A tyrosine stands out in this site: it sits on a helix crowded with charged residues and offers an aromatic surface that a binder can pack against or hydrogen-bond to. It belongs to a DUF488 domain-containing protein from Clostridia, the target here. The binder is a nanobody, and its three CDR loops do most of the contacting.

Target sequence: MLKVYTAPMNYNGDKKTLDVTVKSGEETFAPTWAMVMKTKKGEMSWAEYKKKYYEKMRESYRQNRERWQDLLEQEEIVLLCYCSSPESCHRRLLADMLVEAGAEYRGELAGGSEGNSNSRSNM

Starting binder sequence: QVQLQESGGGLVQAGGSLRLSCAASGSSFNIIGLTWYRQAPGKQREWVATMEILEPPEYASSVEGRFTLSRDNAKNTVYLQMNSLKPEDTAVYYCNLYRGRRHYWGQGTQVTVSS

The predicted pose of the binder on its target:
């Protein structure tokens, strides 16, 4: 059973990570640039973002079943994104989809910045 | 390595029901998607049903409405509930997992539906 964690990008622990951002992460699990830009401009609600993200993830599954299967077969993974909190972040949406597919969500891990001033922000 | 084992086959009268199981074993593997095939003597292996991860299950037209896929993640097992069985459902049933560009097959379980 895959154990899924979420964390901000400045996570510096030793668990295996998966970057799910548009900028530096895997496209299979990332939102689109359009979604990111509309969110930054205040032109997309969270409800609309959620719907579009799930639509993109279903399409990515249909196009790359092997990659999704490889992810779900791991023992654990930490989903990374730049948002400070998972509450309105696609990393949590992806975690919820993985749980529907049989994974276990283990919660949000602290980044290097929470209660820790030595965060490696360029890491 | 993945090992698949089918079970639940047997002899049943037409109109009856059987539940097939496909259990996976491996160190840390979970079944997430799996396909059932069947093969009657002298015929080509045919697709029956596919358990998808992020999509509804799919069924061959010959079994849709009669067969239902389900999954028990704690047991790492996929089930094929077969209702309203017909003599033409008689076959060896195989589960198949495609992963890492390889197919993994079980040994098969015989289903025989008498008229």
């Amino acid at each position: 059973m895959l154990k899924v964690y979420t964390a901000p990008m400045n996570y510096n622990g030793d668990k295996k990570t998966l970057d799910v951002t548009v900028k530096s992460g895997e496209e299979t699990f990332a939102p689109t640039w359009a979604m990111v830009m509309k969110t930054k401009k205040g032109e997309m609600s969270w409800a609309e973002y959620k719907k579009k993200y799930y639509e993109k993830m279903r399409e990515s599954y249909r196009q790359n079943r092997e990659r999704w299967q490889d992810l779900l077969e791991q023992e654990e993974i930490v989903l990374l994104c730049y948002c400070s909190s998972p509450e309105s972040c696609h990393r949590r949406l992806l975690a919820d989809m993985l749980v529907e597919a049989g994974a276990e969500y283990r919660g949000e891990l602290a980044g290097g910045s929470e209660g820790n001033s030595n965060s490696r922000s360029n890491m | 390595q993945v090992q698949l084992q089918e079970s639940g086959g047997g002899l049943v009268q037409a109109g009856g029901s059987l539940r097939l199981s496909c259990a996976a074993s491996g160190s840390s593997f979970n079944i997430i998607g799996l396909t059932w095939y069947r093969q009657a003597p002298g015929k080509q292996r045919e697709w029956v049903a596919t358990m998808e991860i992020l999509e509804p299950p799919e069924y061959a037209s010959s079994v849709e409405g009669r067969f239902t896929l389900s999954r028990d993640n704690a047991k790492n097992t996929v089930y094929l509930q077969m209702n309203s069985l017909k003599p033409e459902d008689t076959a060896v049933y195989y589960c198949n997992l495609y992963r890492g560009r390889r197919h993994y097959w079980g040994q098969g379980t015989q289903v025989t539906v008498s008229s």

The tyrosine is Tyr61. Along the same stretch of the target lie basic Arg58, Arg62 and Arg65, acidic Glu66, Asp70 and Glu73, and the less polar Trp68 and Leu72. Met97, Glu100, Ala101 and Gly102 form a second patch. Numbers run sequentially along each chain, not by an antibody scheme. Every structure here is modelled, and every verdict on binding is computed from those models; nothing is measured.

The first design carries Arg99Ile + Arg101Leu, both in CDR3. Its grip on the target is predicted to be looser than the starting design's, so the start remains the current lead. Before the edits, the binder's Arg99 packs against target Glu73 and forms a salt bridge with it, while Arg101 only just reaches Glu66. The model places neither new side chain reliably. A likely reason is that isoleucine has no charge to offer Glu73, though the two edits are not separated.

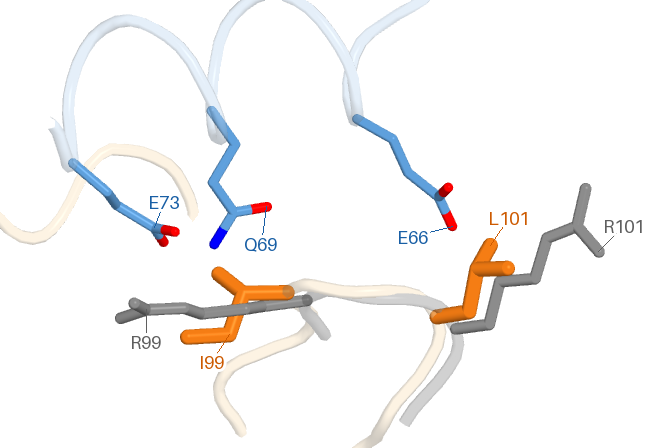
Close-up of Arg99Ile + Arg101Leu laid onto the earlier design's pose, with the old side chains gray, the new ones orange, and the target's Glu66, Gln69 and Glu73 blue. Each close-up shows one of several predicted models, with close polar atoms joined by dashes; a bond that most other predictions lack is treated as absent in the text.

Next comes Glu55Leu, in CDR2. When it is introduced into the current lead, predicted binding improves, and the edit is carried forward. Glu55 packs on target Tyr61 and pairs its charge with Arg62; Leu55 gives up the salt bridge and packs on both residues instead. Nonpolar leucine probably suits the tyrosine's aromatic surface better than a charged side chain does. Elsewhere, the binder's Arg99 loses its packing on Glu73.

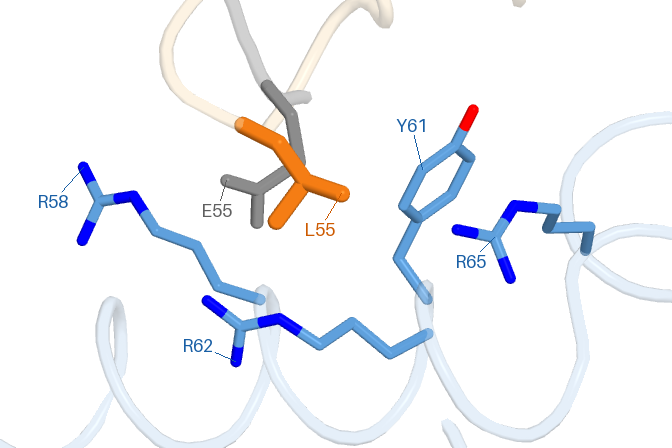
Close-up of Glu55Leu with the target's Arg58, Tyr61, Arg62 and Arg65.

The next design has Ile32Ser in CDR1 + Glu52Asn in CDR2. With both in place, binding is predicted to be weaker than for the current lead, which stays. Ile32 packs on target Tyr61 and Gln69 and makes a backbone hydrogen bond to Tyr61. Glu52 packs on and hydrogen-bonds to Tyr61, and forms a salt bridge with Arg65. Neither replacement is placed with confidence. Asparagine carries no charge to pair with Arg65, which may be part of the cost, but the design cannot say which edit matters more.

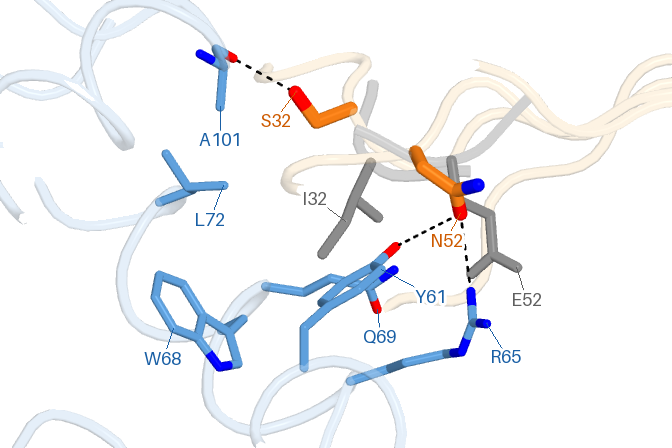
Close-up of Ile32Ser + Glu52Asn with the target's Tyr61, Arg65, Trp68, Gln69, Leu72 and Ala101.

Arg99His returns to CDR3. From what the model says, this edit likely has no real effect on binding, and the current lead is unchanged. The salt bridge from Arg99 to target Glu73 gives way to a hydrogen bond from His99 to the same residue, with packing on Gln69 and Glu73. The new polar contact and packing perhaps make up for the lost charge pair.

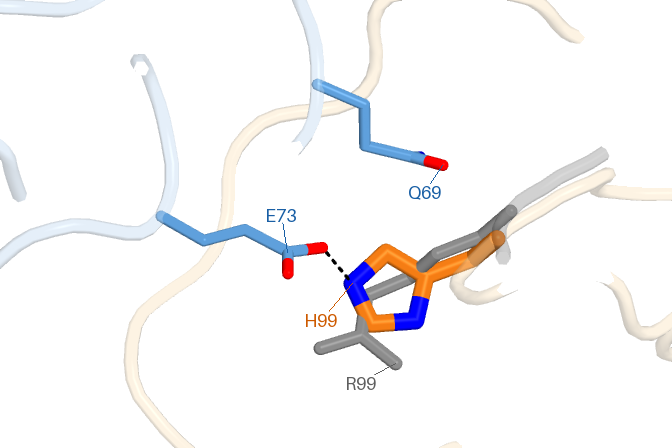
Close-up of Arg99His with the target's Gln69 and Glu73.

Now Asn30Arg in CDR1 + Ile53Val in CDR2. This variant probably binds much more strongly, and both edits join the current lead. Asn30 packs on target Ala101 and Gly102; Arg30 instead packs on Glu73 and makes a backbone hydrogen bond to Gln69. Val53 keeps the packing of Ile53 on Tyr61 and Ala101. Elsewhere, the binder's Arg99 gains salt bridges with Glu66 and Asp70, while Arg101 loses its own with Glu66 and Asn73 loses a hydrogen bond to the backbone of Glu100. A positive side chain beside acidic Glu73 is a plausible source of the gain, but the edits arrive together and neither can claim it.

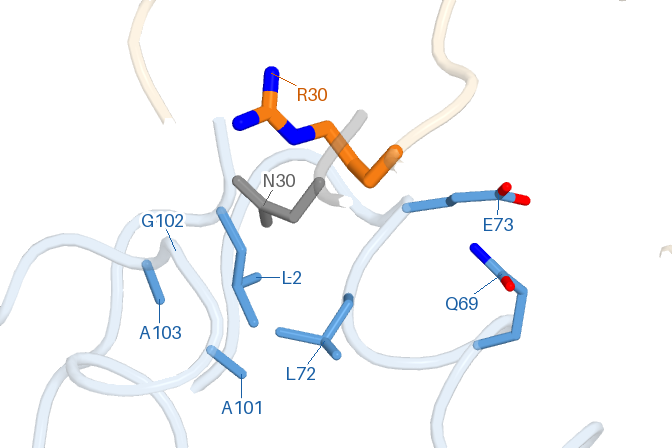
Close-up of Asn30Arg with the target's Leu2, Gln69, Leu72, Glu73, Ala101, Gly102 and Ala103.

Val53Trp follows at the same CDR2 position. The variant's affinity for the target is estimated to be far lower than that of the current lead, so Val53 stays. Trp53 keeps the packing on target Tyr61 and Ala101 and adds Trp68 and Met97, so locally it looks richer. But the binder shifts in its pose: Arg30 loses its backbone hydrogen bond to Gln69, and Ile32 loses its backbone hydrogen bond to Tyr61 and its packing on Gln69. The bulk of tryptophan probably costs more elsewhere than it earns here.

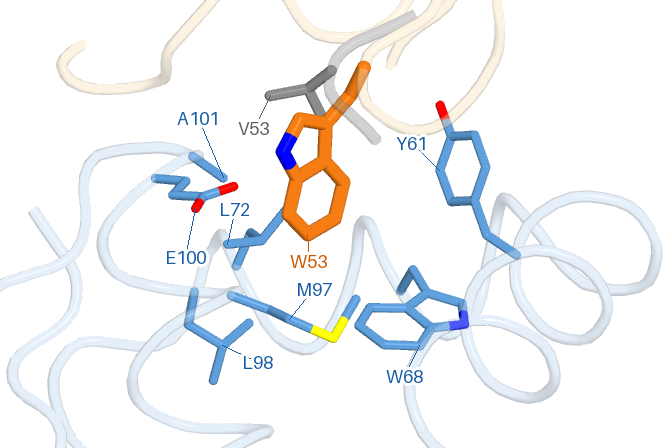
Close-up of Val53Trp with the target's Tyr61, Trp68, Leu72, Met97, Leu98, Glu100 and Ala101.

In Ser28Lys, a CDR1 residue changes. The binder's predicted grip is kept about as it was, and the edit is not taken up. Ser28 lies at the margin, only just within reach of target Glu73, and Lys28 comes no closer. Its positive charge forms no salt bridge in the model, which may be why it adds nothing.

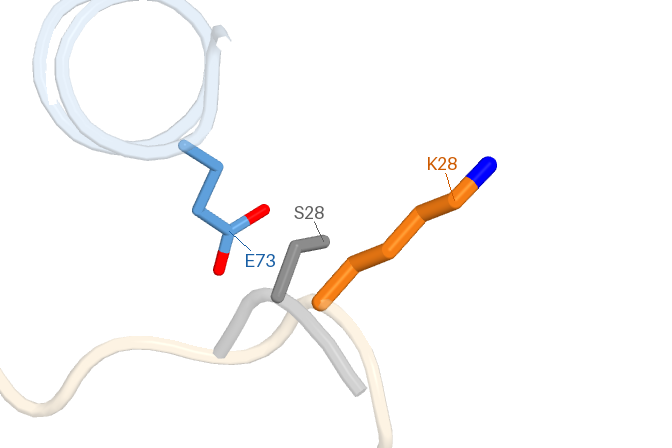
Close-up of Ser28Lys with the target's Glu73.

The next design brings Phe29Val in CDR1 + Gly100Arg in CDR3. Introduced into the current lead, the pair is predicted to improve binding, and both edits are kept. Phe29 and Val29 each make only marginal contact with the target, near Glu73. Gly100 makes a backbone hydrogen bond to Glu66; Arg100 trades it for salt bridges with Asp70 and Glu73. The binder's Arg99 loses its salt bridges with Glu66 and Asp70, and Ile32 gains packing on Leu72. Opposite charges make Arg100 the likelier contributor, though the pair is not separated.

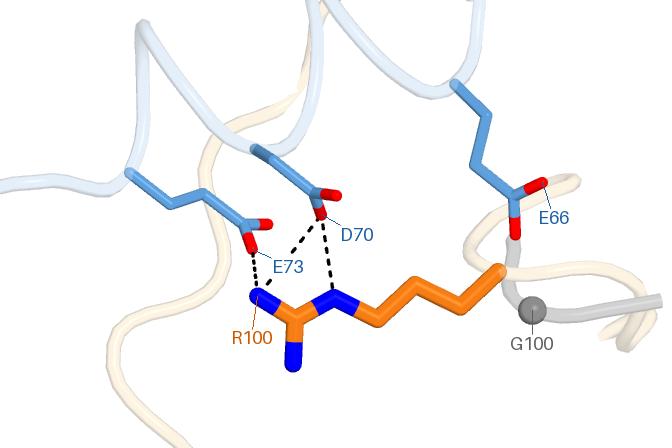
Close-up of Gly100Arg with the target's Glu66, Asp70 and Glu73.

Glu52Asp then shortens an acidic side chain in CDR2. With it in place, binding is predicted to be weaker than for the current lead, which keeps Glu52. The residue's own contacts look the same: Asp52 still packs on and hydrogen-bonds to target Tyr61 and still pairs with Arg65. The losses lie nearby, where Val53 no longer packs on Tyr61 and the backbone of Tyr98 no longer hydrogen-bonds to Arg65. The shorter side chain may demand a small readjustment.

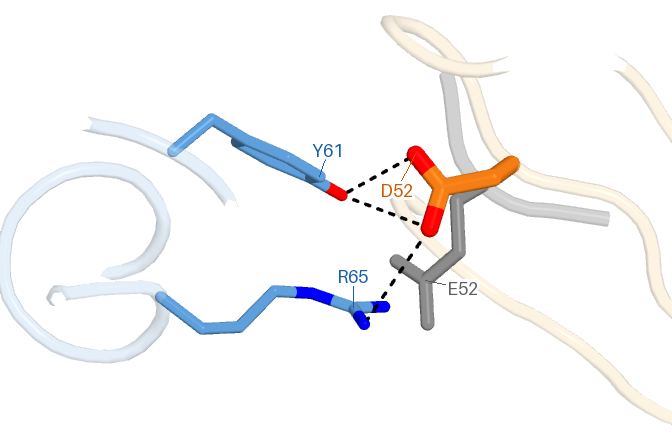
Close-up of Glu52Asp with the target's Tyr61 and Arg65.

Ser28Gly + Glu52Asp puts the same shortening beside a CDR1 edit. From what the model says, the combination likely diminishes binding, and the current lead stands. Gly28 is as marginal to target Glu73 as Ser28 is. Asp52 again keeps its contacts with Tyr61 and Arg65, and the backbone hydrogen bond from the binder's Tyr98 to Arg65 is again lost. The result resembles that of Glu52Asp alone, so the glycine probably matters little.

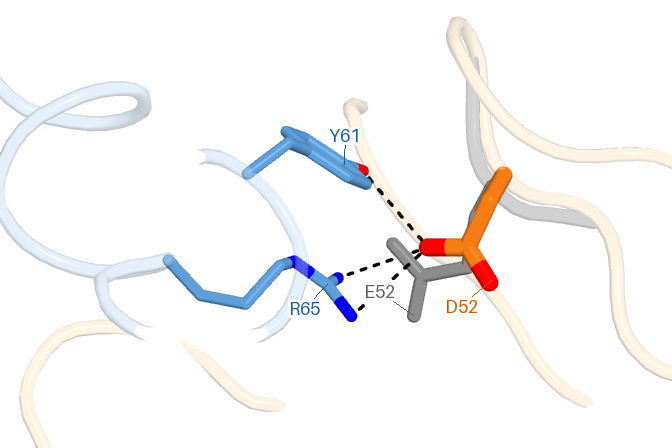
Close-up of Glu52Asp, from the design that also carries Ser28Gly, with the target's Tyr61 and Arg65.

Glu52Asp + Arg99His comes next. This variant probably binds far less strongly, and neither edit is kept. Asp52 holds its contacts with target Tyr61 and Arg65. His99 still packs on Gln69 and Glu73 but replaces the salt bridge to Glu73 with a hydrogen bond. Ile32 also loses its packing on Leu72, and Tyr98 its backbone hydrogen bond to Arg65. The drop is larger than for Glu52Asp alone, so losing the arginine's charge pair may hurt in this context, although the same histidine is about neutral in an earlier lead.

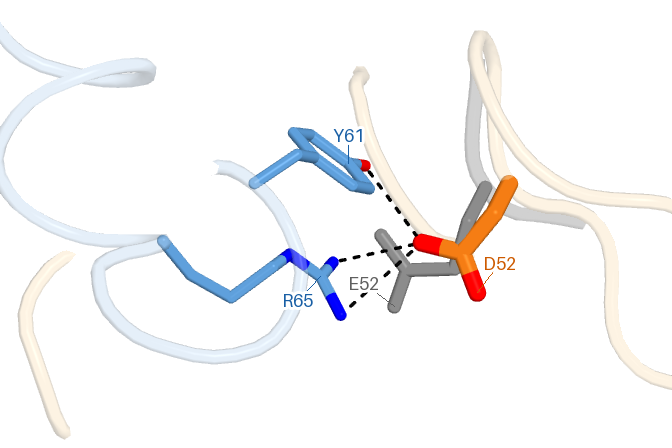
Close-up of Glu52Asp, from the design that also carries Arg99His, with the target's Tyr61 and Arg65.

Arg99Asn tests that CDR3 position by itself. Its affinity for the target is estimated to be lower than that of the current lead, so Arg99 remains. Asn99 keeps a hydrogen bond to target Glu73 but loses the salt bridge and the packing on Gln69 and Glu73. The binder's Tyr98 gains packing on Arg65, while Leu54 loses its packing on Glu100 and Ala101. The smaller, uncharged side chain probably gives too little in return.

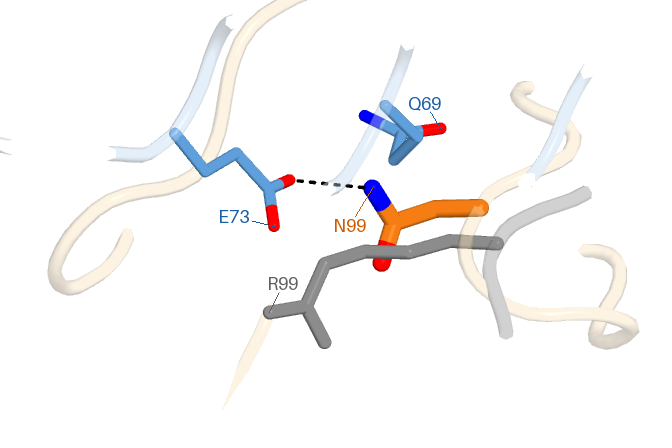
Close-up of Arg99Asn with the target's Gln69 and Glu73.

Gly33Leu in CDR1 + Glu52Asp in CDR2 follows. The binder's predicted grip stays much as it was, and the current lead is unchanged. Gly33 is marginal to target Tyr61 and Arg65, and Leu33 is marginal to Arg65 alone. Asp52 keeps its usual contacts. Around them, Arg30 gains packing on Leu72 and Val53 a backbone hydrogen bond to Tyr61, while Ile32 loses Leu72 and Tyr98 its backbone hydrogen bond to Arg65. Gly33Leu may offset the cost of Glu52Asp, but it is never seen alone.

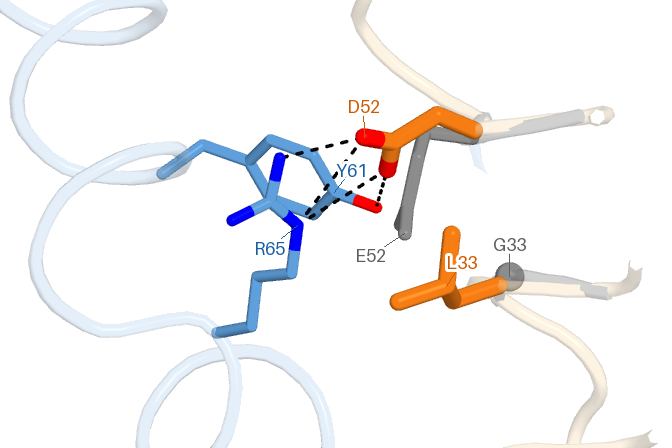
Close-up of Gly33Leu + Glu52Asp with the target's Tyr61 and Arg65.

Ile32Leu + Glu52Asp changes CDR1 and CDR2 together. Introduced into the current lead, the pair is predicted to weaken binding severely, and it is dropped. Leu32 retains the packing of Ile32 on target Tyr61, Arg65, Gln69 and Leu72, and adds Trp68, yet the backbone hydrogen bond to Tyr61 disappears. Leu54 also loses Ala101. Leucine is as nonpolar as isoleucine, so the missing hydrogen bond is the more likely clue, though the contacts hardly account for so large a fall.

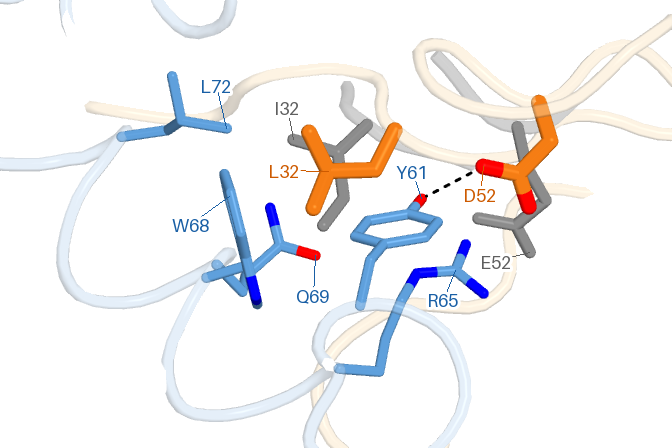
Close-up of Ile32Leu + Glu52Asp with the target's Tyr61, Arg65, Trp68, Gln69 and Leu72.

Arg100Asp reverses a charge in CDR3. With it in place, binding is predicted to be weaker than for the current lead, which keeps Arg100. The arginine's salt bridges with target Asp70 and Glu73 vanish, and Asp100 sits only at the edge of Glu66. Leu54 also loses its packing on Ala101. A negative side chain among acidic residues is probably repelled.

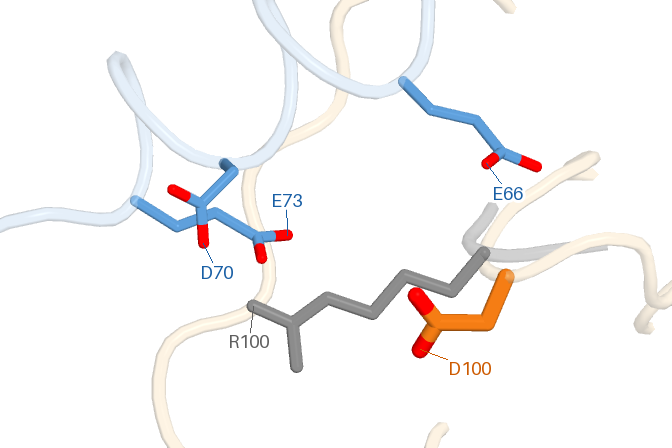
Close-up of Arg100Asp with the target's Glu66, Asp70 and Glu73.

Arg30His + Leu55Gly alters CDR1 and CDR2. From what the model says, the pair likely diminishes binding by a wide margin, and the current lead holds. Arg30 packs on target Glu73 and makes backbone hydrogen bonds to Gln69 and Glu73; Leu55 packs on Tyr61 and Arg62. Neither new residue is placed reliably. Glycine has no side chain to replace the leucine's packing, but the share of each edit is unknown.

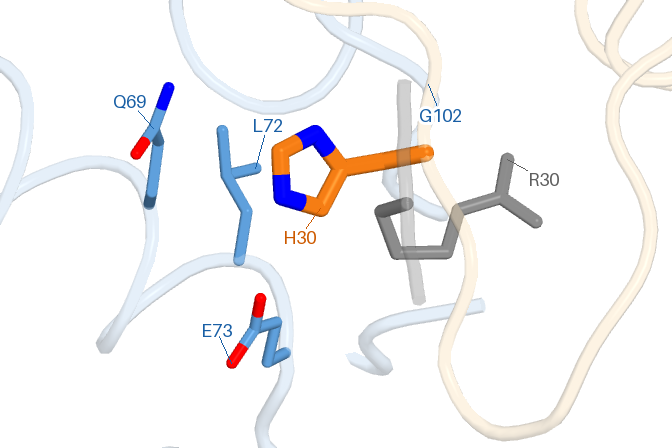
Close-up of Arg30His with the target's Gln69, Leu72, Glu73 and Gly102.

Leu55Pro in CDR2 + Arg101Ile in CDR3 comes next. This variant probably binds much less strongly, so both original residues stay. Pro55 loses the packing on target Tyr61 and Arg62 and only grazes Arg58. Ile101 loses the salt bridge to Glu66. Arg99 gains salt bridges with Glu66 and Asp70, and Leu54 gains packing on Arg58 but loses Glu100. Arg30 also loses its backbone hydrogen bond to Glu73, and Ile32 its packing on Arg65. The lost nonpolar packing at position 55 may weigh heavily, but the edits are not separated.

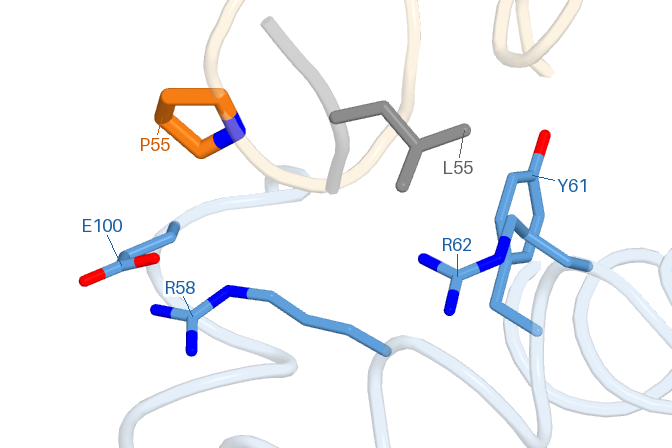
Close-up of Leu55Pro with the target's Arg58, Tyr61, Arg62 and Glu100.

Ser28Gly now appears alone. Its affinity for the target is estimated to be close to that of the current lead, which is left as it is. Both residues sit at the margin of target Glu73, so there is probably little contact to lose.

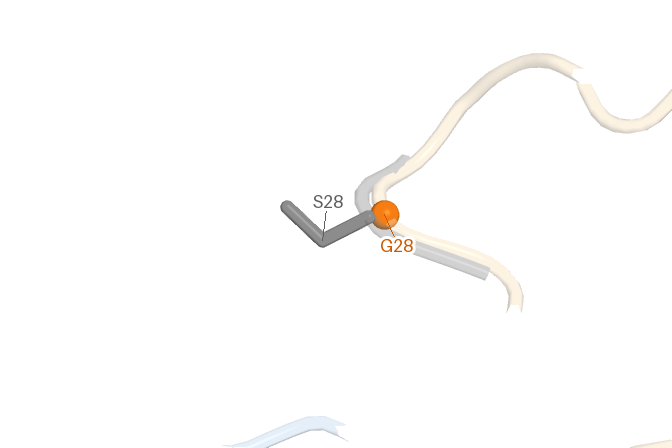
Close-up of Ser28Gly, with no target residue near enough to be drawn.

Ser28Gly + Arg101Gly adds a CDR3 change. The binder's predicted grip is again about the same, and the current lead does not change. Gly28 remains marginal, while Gly101 gives up the salt bridge between Arg101 and target Glu66. That charge pair probably contributes little here.

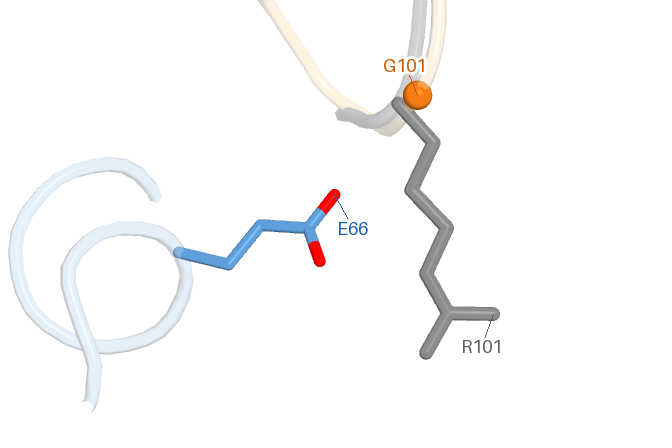
Close-up of Arg101Gly with the target's Glu66.

The best design overall is therefore the one carrying Phe29Val, Asn30Arg, Ile53Val, Glu55Leu and Gly100Arg, and it is predicted to bind far better than the start.

Final binder sequence: QVQLQESGGGLVQAGGSLRLSCAASGSSVRIIGLTWYRQAPGKQREWVATMEVLLPPEYASSVEGRFTLSRDNAKNTVYLQMNSLKPEDTAVYYCNLYRRRRHYWGQGTQVTVSS

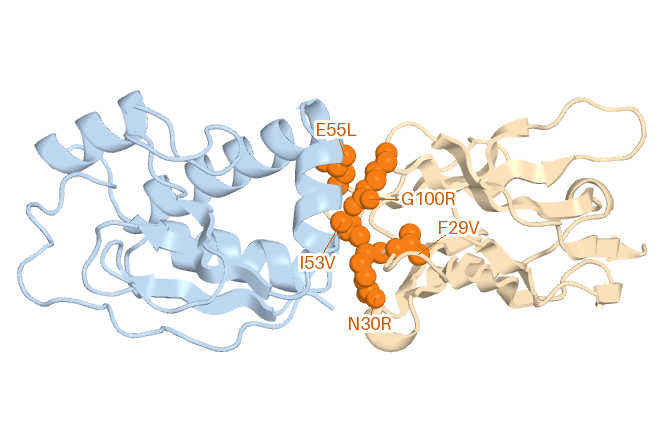
The whole final complex, with the target pale blue, the binder pale orange, and the side chains that differ from the start as orange spheres.

The predictions favor a binder that serves two kinds of surface at once. Around target Tyr61, they favor nonpolar packing from CDR2. Leucine at 55 beats glutamate in a clean comparison, and the designs that put glycine or proline there fare badly, though each carries a second edit. Position 53 favors a modest side chain such as valine over tryptophan. Leu54, never varied, packs on Tyr61, Trp68, Met97, Glu100 and Ala101 and looks worth keeping. Ile32 also looks worth keeping, but its replacements are tried only alongside changes at 52.

Glu52 answers both Tyr61 and Arg65, and even aspartate is predicted to be a poorer fit when tried alone. Toward acidic Glu66, Asp70 and Glu73, the predictions favor positive charge. At 100, arginine is preferred to aspartate; its advantage over glycine is less certain, since it arrives with Phe29Val. At 99, arginine is preferred to asparagine, while histidine is neutral in one setting and part of a much weaker pair in another. Arginine at 30 belongs to a strong gain, but its own share is unproven.

Positions 28 and 101 appear forgiving: lysine or glycine at 28 changes little, and glycine at 101 is tolerated alongside glycine at 28. What the predictions advise against is negative charge facing the acidic stretch, bulk at 53 that shifts the pose, and trading away the leucine at 55.